The target was the Cupin 2 conserved barrel domain-containing protein from Gulosibacter.

Target sequence: MGDLGAELAAAAADSGGAIWTLAEDPRDLDANVIRLPAGDRIEPFDGPDLDVLVVVLSGDGVLRTDAEVVTLSEGSAVWLPRCARRGFAAGDRGLAYLTVHRRREPEPLMPRLRER

Starting nanobody, numbered sequentially rather than by an antibody scheme: QVQLVESGGGLVQPGGSLRLSCVDSRSLLKYSYMNWYRQAPGKERELVAALRNGGRTEYADSVKGRFTISRDNAKNTVYLQMRDLKPEDTAVYYCNLERIDTGARAPWGQGTQVTVSS

Predicted starting complex, target first:
Amino acid sequence: MGDLGAELAAAAADSGGAIWTLAEDPRDLDANVIRLPAGDRIEPFDGPDLDVLVVVLSGDGVLRTDAEVVTLSEGSAVWLPRCARRGFAAGDRGLAYLTVHRRREPEPLMPRLRER
Amino acid sequence: QVQLVESGGGLVQPGGSLRLSCVDSRSLLKYSYMNWYRQAPGKERELVAALRNGGRTEYADSVKGRFTISRDNAKNTVYLQMRDLKPEDTAVYYCNLERIDTGARAPWGQGTQVTVSS
Repeated sequence: MGDLGAELAAAAADSGGAIWTLAEDPRDLDANVIRLPAGDRIEPFDGPDLDVLVVVLSGDGVLRTDAEVVTLSEGSAVWLPRCARRGFAAGDRGLAYLTVHRRREPEPLMPRLRER
Repeated sequence: QVQLVESGGGLVQPGGSLRLSCVDSRSLLKYSYMNWYRQAPGKERELVAALRNGGRTEYADSVKGRFTISRDNAKNTVYLQMRDLKPEDTAVYYCNLERIDTGARAPWGQGTQVTVSS
């Protein structure tokens, strides 16, 4: 169970990265909240072979794709089709957004079990 | 496309140390999980160290206490400090970025060879 408002309020002003991650098990979905401090950005990168829903939780900025630049504000919802190239730039208030997509199979960090 | 360049490998005696570097020209480190993998001849590639959000680190049992993953955001560089190296650490070492928000991975680089022999 998570309180995203509390996570946003607790994040340091100059921090960036994931500030919340869905950790339930089992689950069919992965979800993350990503924060960019003011003026920071994520250069465009090819998306994975899965669709992503993006919902802006706080701040302002832009989403850049090959086809367009989308202005983002609190409450903006954007669907990103599989493989679509995308990047983000935070405005003066920073940018925090939720991503939701189908769960990917995790790669093991370590051998988990040996055969009997 | 994102390109990762590993360096710092070499030939070292057992008990020695090396520091591997991985440079990310696109400045994506804080929005990605950082991983170091290795692949010994005839074996599958395995994850040995990971740097997660909030600075958390995770290690394979075989390297815990001997290897340290870290980053320098100003240099867009991830490091793997290896100490007390053993012959079983001989492998090609690869770094990898996994986007936190989507899980997208950069293509594998060429890696850097580490050889531990007496």

Nothing was measured in the lab: all structures and outcomes were computed.

## Design 1: Ala104

Engineered into the starting nanobody, p.Ala104Phe was predicted to loosen binding. This CDR3 alanine had rested against target Phe45. The mutant could not be placed reliably, so crowding by the rigid ring was only a possible cause. The starting sequence remained the parent, the best design so far.

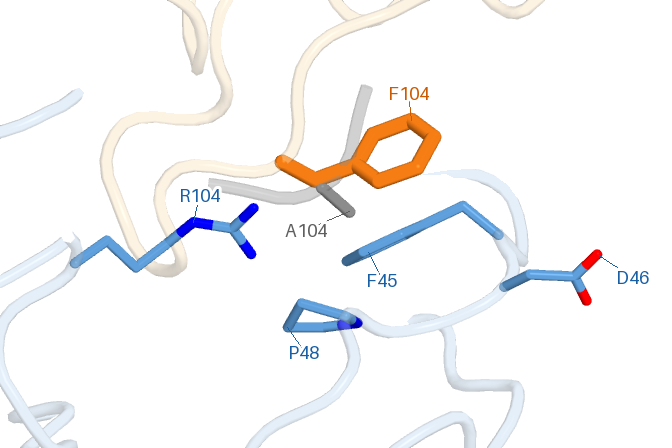
Mutation p.Ala104Phe near target Phe45 and Pro48, with the old side chain gray, the new one orange and target residues blue. In every panel, a dashed line is a polar contact in that particular model; the description keeps to bonds found in a majority of the models.

## Design 2: Thr102

Edited by p.Thr102Arg, the binder was expected to bind less strongly, and the mutation was dropped. The CDR3 threonine had lain against target Pro48. No trustworthy arrangement emerged for arginine, whose length and charge may have suited this site poorly.

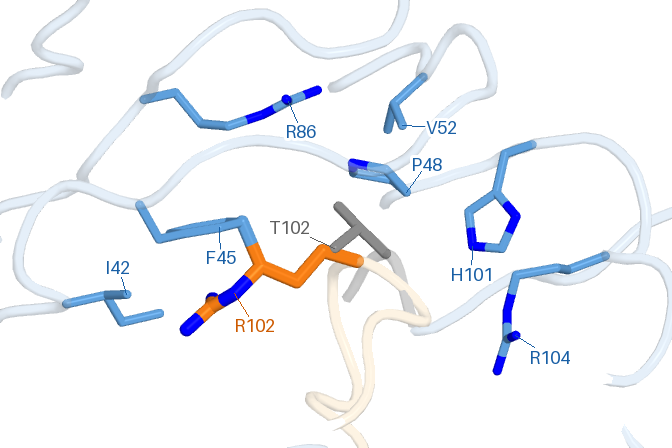
Mutation p.Thr102Arg with target Pro48, Val52 and His101.

## Design 3: Arg105

With p.Arg105Tyr, the modelled complex seemed about as tightly bound. The CDR3 arginine's salt bridge to target Glu107 gave way to a glancing contact, and the binder shifted. That ion pair appeared dispensable, but the parent stood.

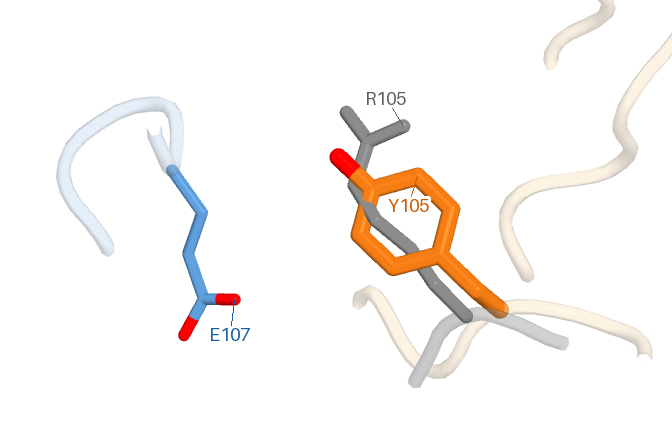
Mutation p.Arg105Tyr beside target Glu107.

## Design 4: Tyr59

The p.Tyr59His mutation in CDR2 was predicted to preserve binding and was not kept. Both rings only grazed target Leu109, suggesting little was at stake. Elsewhere, binder Lys30 gained contact with target Gly16.

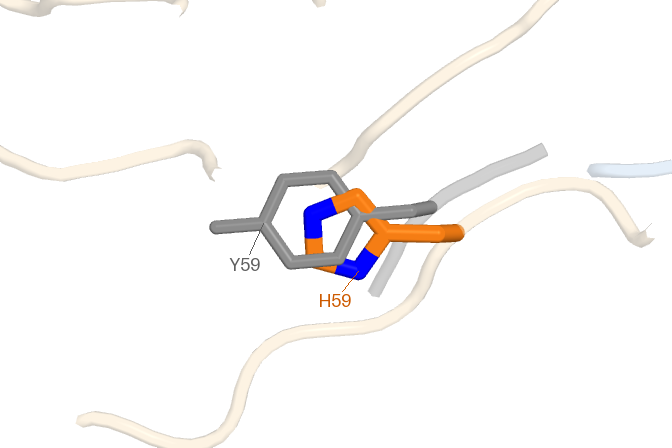
Mutation p.Tyr59His, with no target residue near enough to draw.

## Design 5: Arg26

Carrying p.Arg26Gln in CDR1, the binder was expected to bind about as strongly. Arginine had skimmed target Glu43, whereas glutamine settled against it, and binder Lys30 again reached target Gly16. The closer fit brought no evident benefit, and the parent was unchanged.

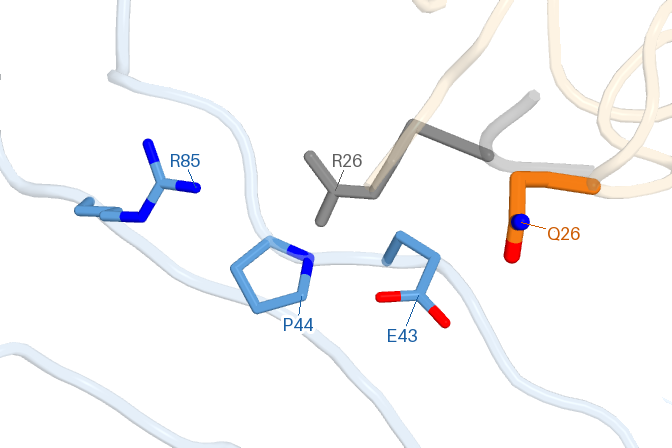
Mutation p.Arg26Gln with target Glu43, Pro44 and Arg85.

## Design 6: Leu28

With p.Leu28Thr, the computed complex seemed no tighter or looser. The CDR1 leucine had touched target Phe45, while the shorter threonine made no lasting contact. Other binder residues around that ring may have sufficed. Leucine stayed.

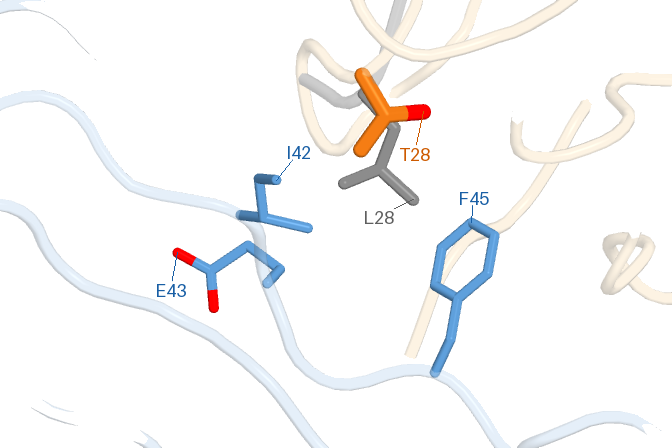
Mutation p.Leu28Thr near target Ile42, Glu43 and Phe45.

## Design 7: Ala104

In the parent's CDR3, p.Ala104Ile was predicted to leave binding much the same and was set aside. Isoleucine retained target Phe45 and added Gly47 and Pro48, while binder Lys30 reached target Gly16. Losses may have offset these gains: binder Val2 left target Phe45, binder Ile100 left target Ile34, and binder Asp101 lost its hydrogen bond to target Tyr97.

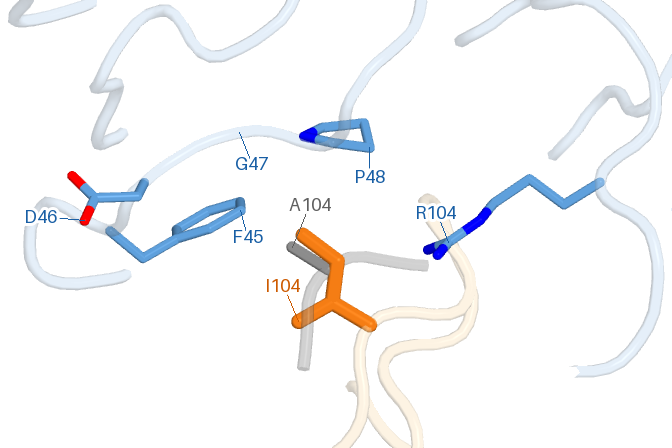
Mutation p.Ala104Ile with target Phe45, Gly47 and Pro48.

## Design 8: Ile100

Given p.Ile100Phe, the binder was expected to hold the target less strongly, so the parent stood. The CDR3 isoleucine had nestled against target Ala18, Asn32 and Ile34, its backbone hydrogen-bonded to Asn32. The mutant's placement was uncertain; the ring may have been too broad.

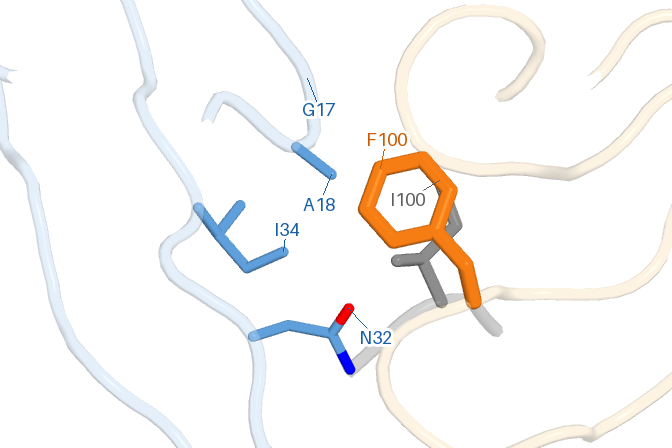
Mutation p.Ile100Phe with target Ala18, Asn32 and Ile34.

## Design 9: Ile100

With p.Ile100Gln, the modelled complex seemed more tightly bound, and this design became the parent. Glutamine kept the backbone bond to target Asn32, lay against Gly17 and Ala18, and added a hydrogen bond to the Ala18 backbone. A slim polar side chain plausibly satisfied a backbone group that hydrocarbon could not. The binder also shifted, its Lys30 meeting target Gly16 and its Asp101 no longer packing against target Thr99.

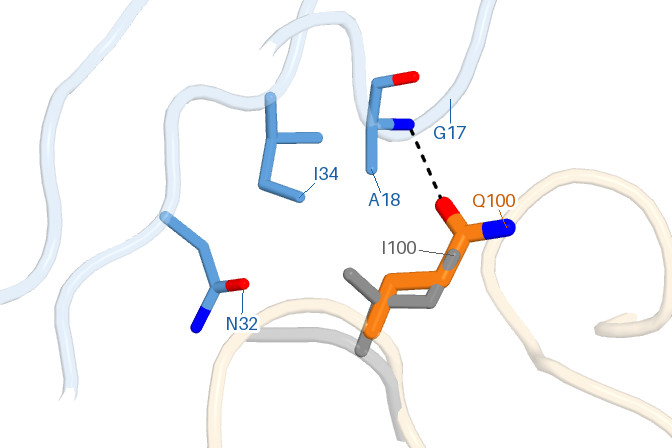
Mutation p.Ile100Gln with target Gly17, Ala18 and Asn32.

## Design 10: Arg99

Introduced into the new parent, p.Arg99Met was predicted to tighten binding and was carried forward. Both CDR3 side chains leaned on target Phe45, but methionine may have covered the ring without the cost of burying a charge. Binder Leu28 also gained packing with target Ile42, and binder Arg105 with target Glu107.

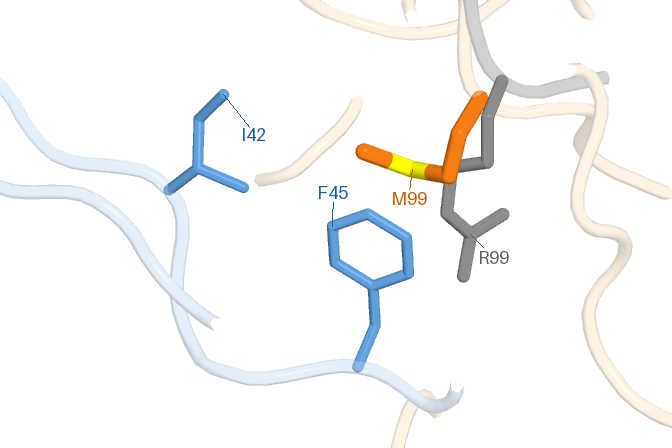
Mutation p.Arg99Met with target Ile42 and Phe45.

## Design 11: Tyr31

Edited by p.Tyr31Asn, the binder was expected to bind far less strongly, and tyrosine stayed. This CDR1 residue had spanned target Gly16, Gly17, Ile34, Leu36, Asp40 and Ile42, hydrogen-bonding to Asp40. Asparagine reached only Ile42, probably leaving a largely nonpolar hollow unfilled. Binder Lys30 also lost target Gly16, and binder Asp101 its bond to target Tyr97.

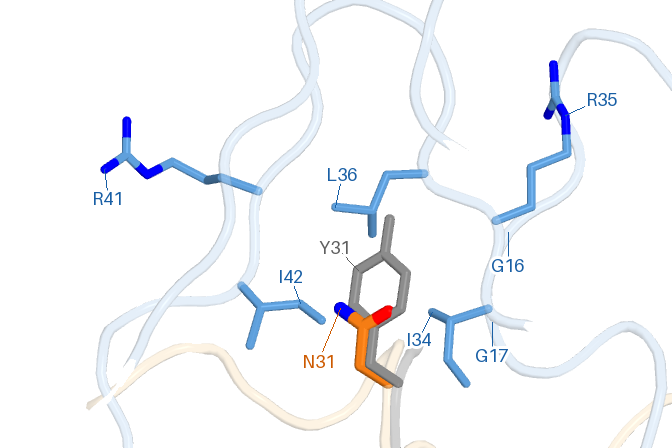
Mutation p.Tyr31Asn with target Gly17, Ile34, Leu36 and Ile42.

## Design 12: Asp101

With p.Asp101Glu in CDR3, the modelled complex seemed just as tightly bound, and the parent stood. Like aspartate, glutamate touched target Ile34, hydrogen-bonded to Tyr97 and made backbone bonds to Asn32 and Thr99. Its extra reach added a salt bridge to target Arg86. Lost contacts, including binder Tyr37 with target Pro111 and binder Gly103 with target Arg104, may have cancelled that gain.

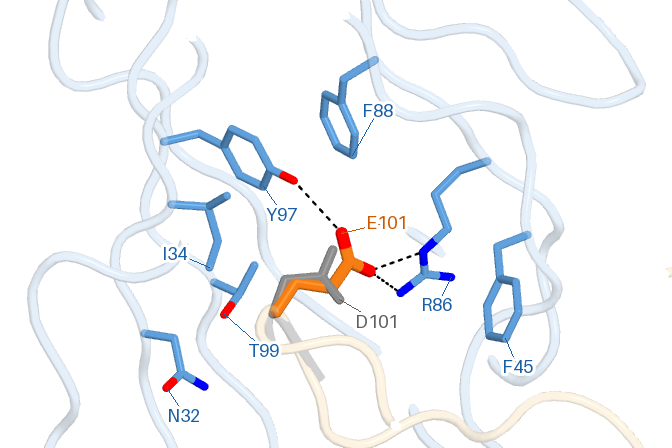
Mutation p.Asp101Glu with target Asn32, Arg86, Tyr97 and Thr99.

## Design 13: Tyr31

The p.Tyr31Val mutation was predicted to loosen binding sharply and was discarded. Like asparagine, valine retained only target Ile42 from the tyrosine's broad footprint. The binder shifted, trading several neighbouring contacts. Hydrophobicity alone apparently could not replace the ring's reach and its hydroxyl bond to target Asp40.

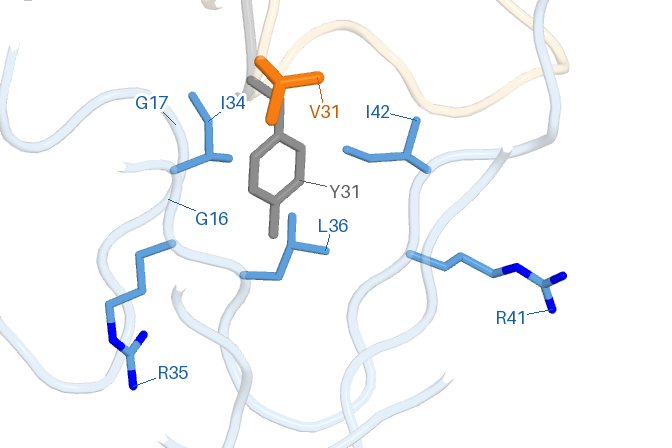
Mutation p.Tyr31Val with target Ile34, Leu36 and Ile42.

## Design 14: Asp101

Bearing p.Asp101Asn, the binder was expected to bind much less strongly, so aspartate stayed. Asparagine still touched target Ile34 and bonded to Tyr97 and Thr99, but lost the backbone bond to Asn32. Binder Arg105 also stopped packing against target Glu107. These modest changes hardly explained so large a drop. Since glutamate had been tolerated, negative charge probably mattered, perhaps because target Arg86 lay nearby.

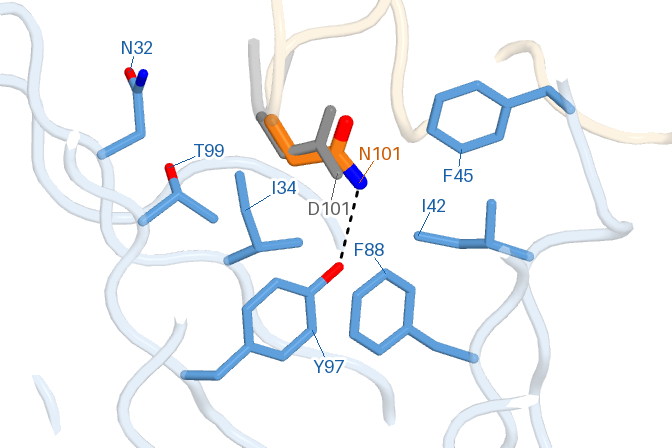
Mutation p.Asp101Asn with target Asn32, Ile34, Tyr97 and Thr99.

## Design 15: Asn53

With p.Asn53Phe, the computed complex seemed more tightly bound, making this the parent. The CDR2 asparagine had by then only brushed target Ala18 and Thr21. Phenylalanine lay along the strand, covering Ala18, Ile19, Trp20 and Thr21. Burying this surface likely outweighed the lost contact between binder Tyr37 and target Pro111.

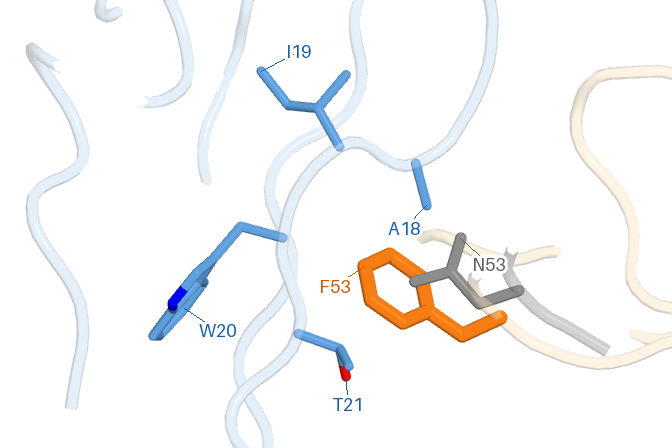
Mutation p.Asn53Phe with target Ala18, Ile19, Trp20 and Thr21.

## Design 16: Met34 and Ala106

Engineered together into the parent, p.Met34Pro and p.Ala106Leu were predicted to tighten binding, and both were kept. CDR1 position 34 made no persistent target contact before or after. In CDR3, leucine reached target Phe45, which alanine had not, while binder Asp101 lost touch with target Tyr97. Added nonpolar packing or altered backbone flexibility could have helped, but neither mutation was tried alone.

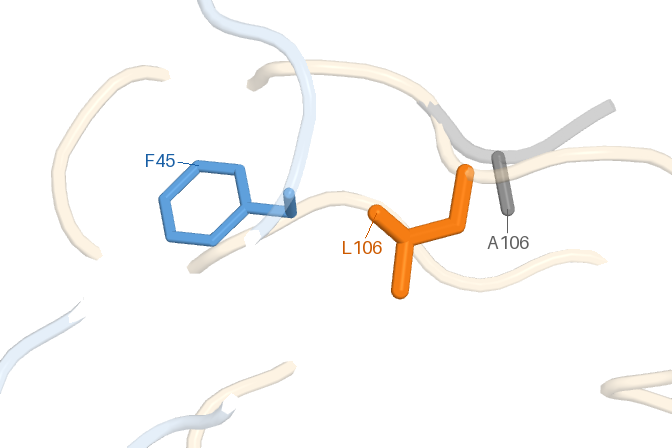
Mutation p.Ala106Leu beside target Phe45.

## Design 17: Tyr31 and Tyr59

Edited by p.Tyr31Thr and p.Tyr59Ile, the binder was expected to bind less strongly, and neither was retained. Threonine kept only target Ile42, and isoleucine lost Tyr59's faint contact with target Arg114. The binder shifted, its Tyr37 and Trp108 replacing its Leu47 against target Leu109. Earlier designs made losing Tyr31 the likelier cause, though the pair was not separated.

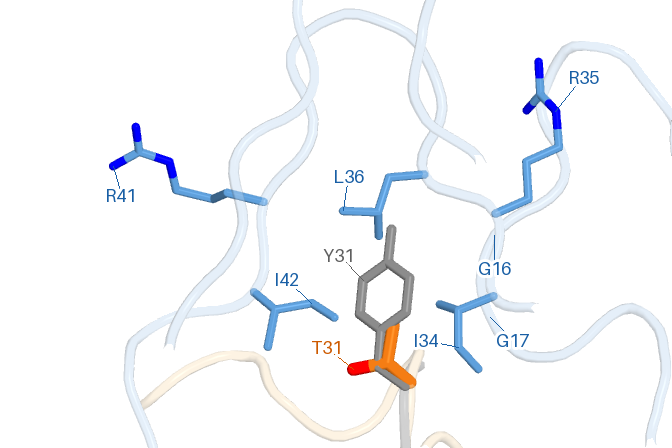
Mutation p.Tyr31Thr with target Ile34, Leu36 and Ile42.

## The overall best

Design 16 was best, carrying p.Met34Pro, p.Asn53Phe, p.Arg99Met, p.Ile100Gln and p.Ala106Leu. Its interface was modelled with confidence, and its predicted binding far exceeded the starting nanobody's.

Final sequence: QVQLVESGGGLVQPGGSLRLSCVDSRSLLKYSYPNWYRQAPGKERELVAALRFGGRTEYADSVKGRFTISRDNAKNTVYLQMRDLKPEDTAVYYCNLEMQDTGARLPWGQGTQVTVSS

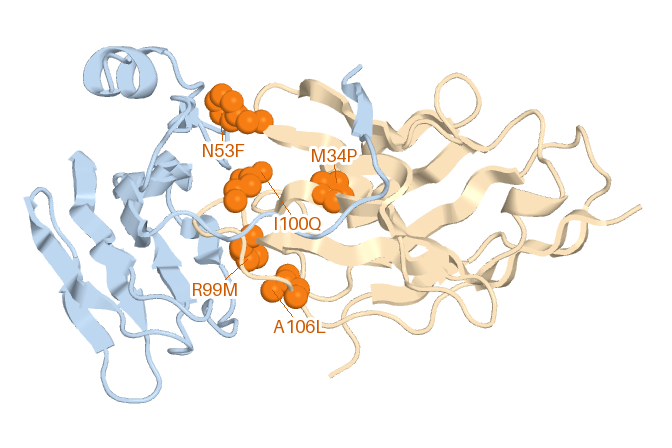
The final complex, with the target pale blue, the binder pale orange and the mutated side chains as orange spheres.

## What the target wanted

The predictions favored two anchors on the binder. One was Tyr31, filling the site around target Ile34, Leu36 and Ile42 while hydrogen-bonding to Asp40. The other was an acidic residue at 101, its backbone bonded to target Asn32 and Thr99.

Around these, they favored glutamine at binder 100 to meet the target's Ala18 backbone, and an aromatic ring at binder 53 along target Ala18 to Thr21. Target Phe45 appeared to suit aliphatic neighbours: binder Met99, Ala104 and possibly Leu106, which arrived with Pro34. Binder positions 26, 28, 59 and 105 tolerated the single substitutions tried.

The predictions argued most strongly against shrinking binder Tyr31 or neutralizing binder Asp101. They also disfavored phenylalanine at binder 100 or 104 and arginine at 102, although the structural reasons remained uncertain.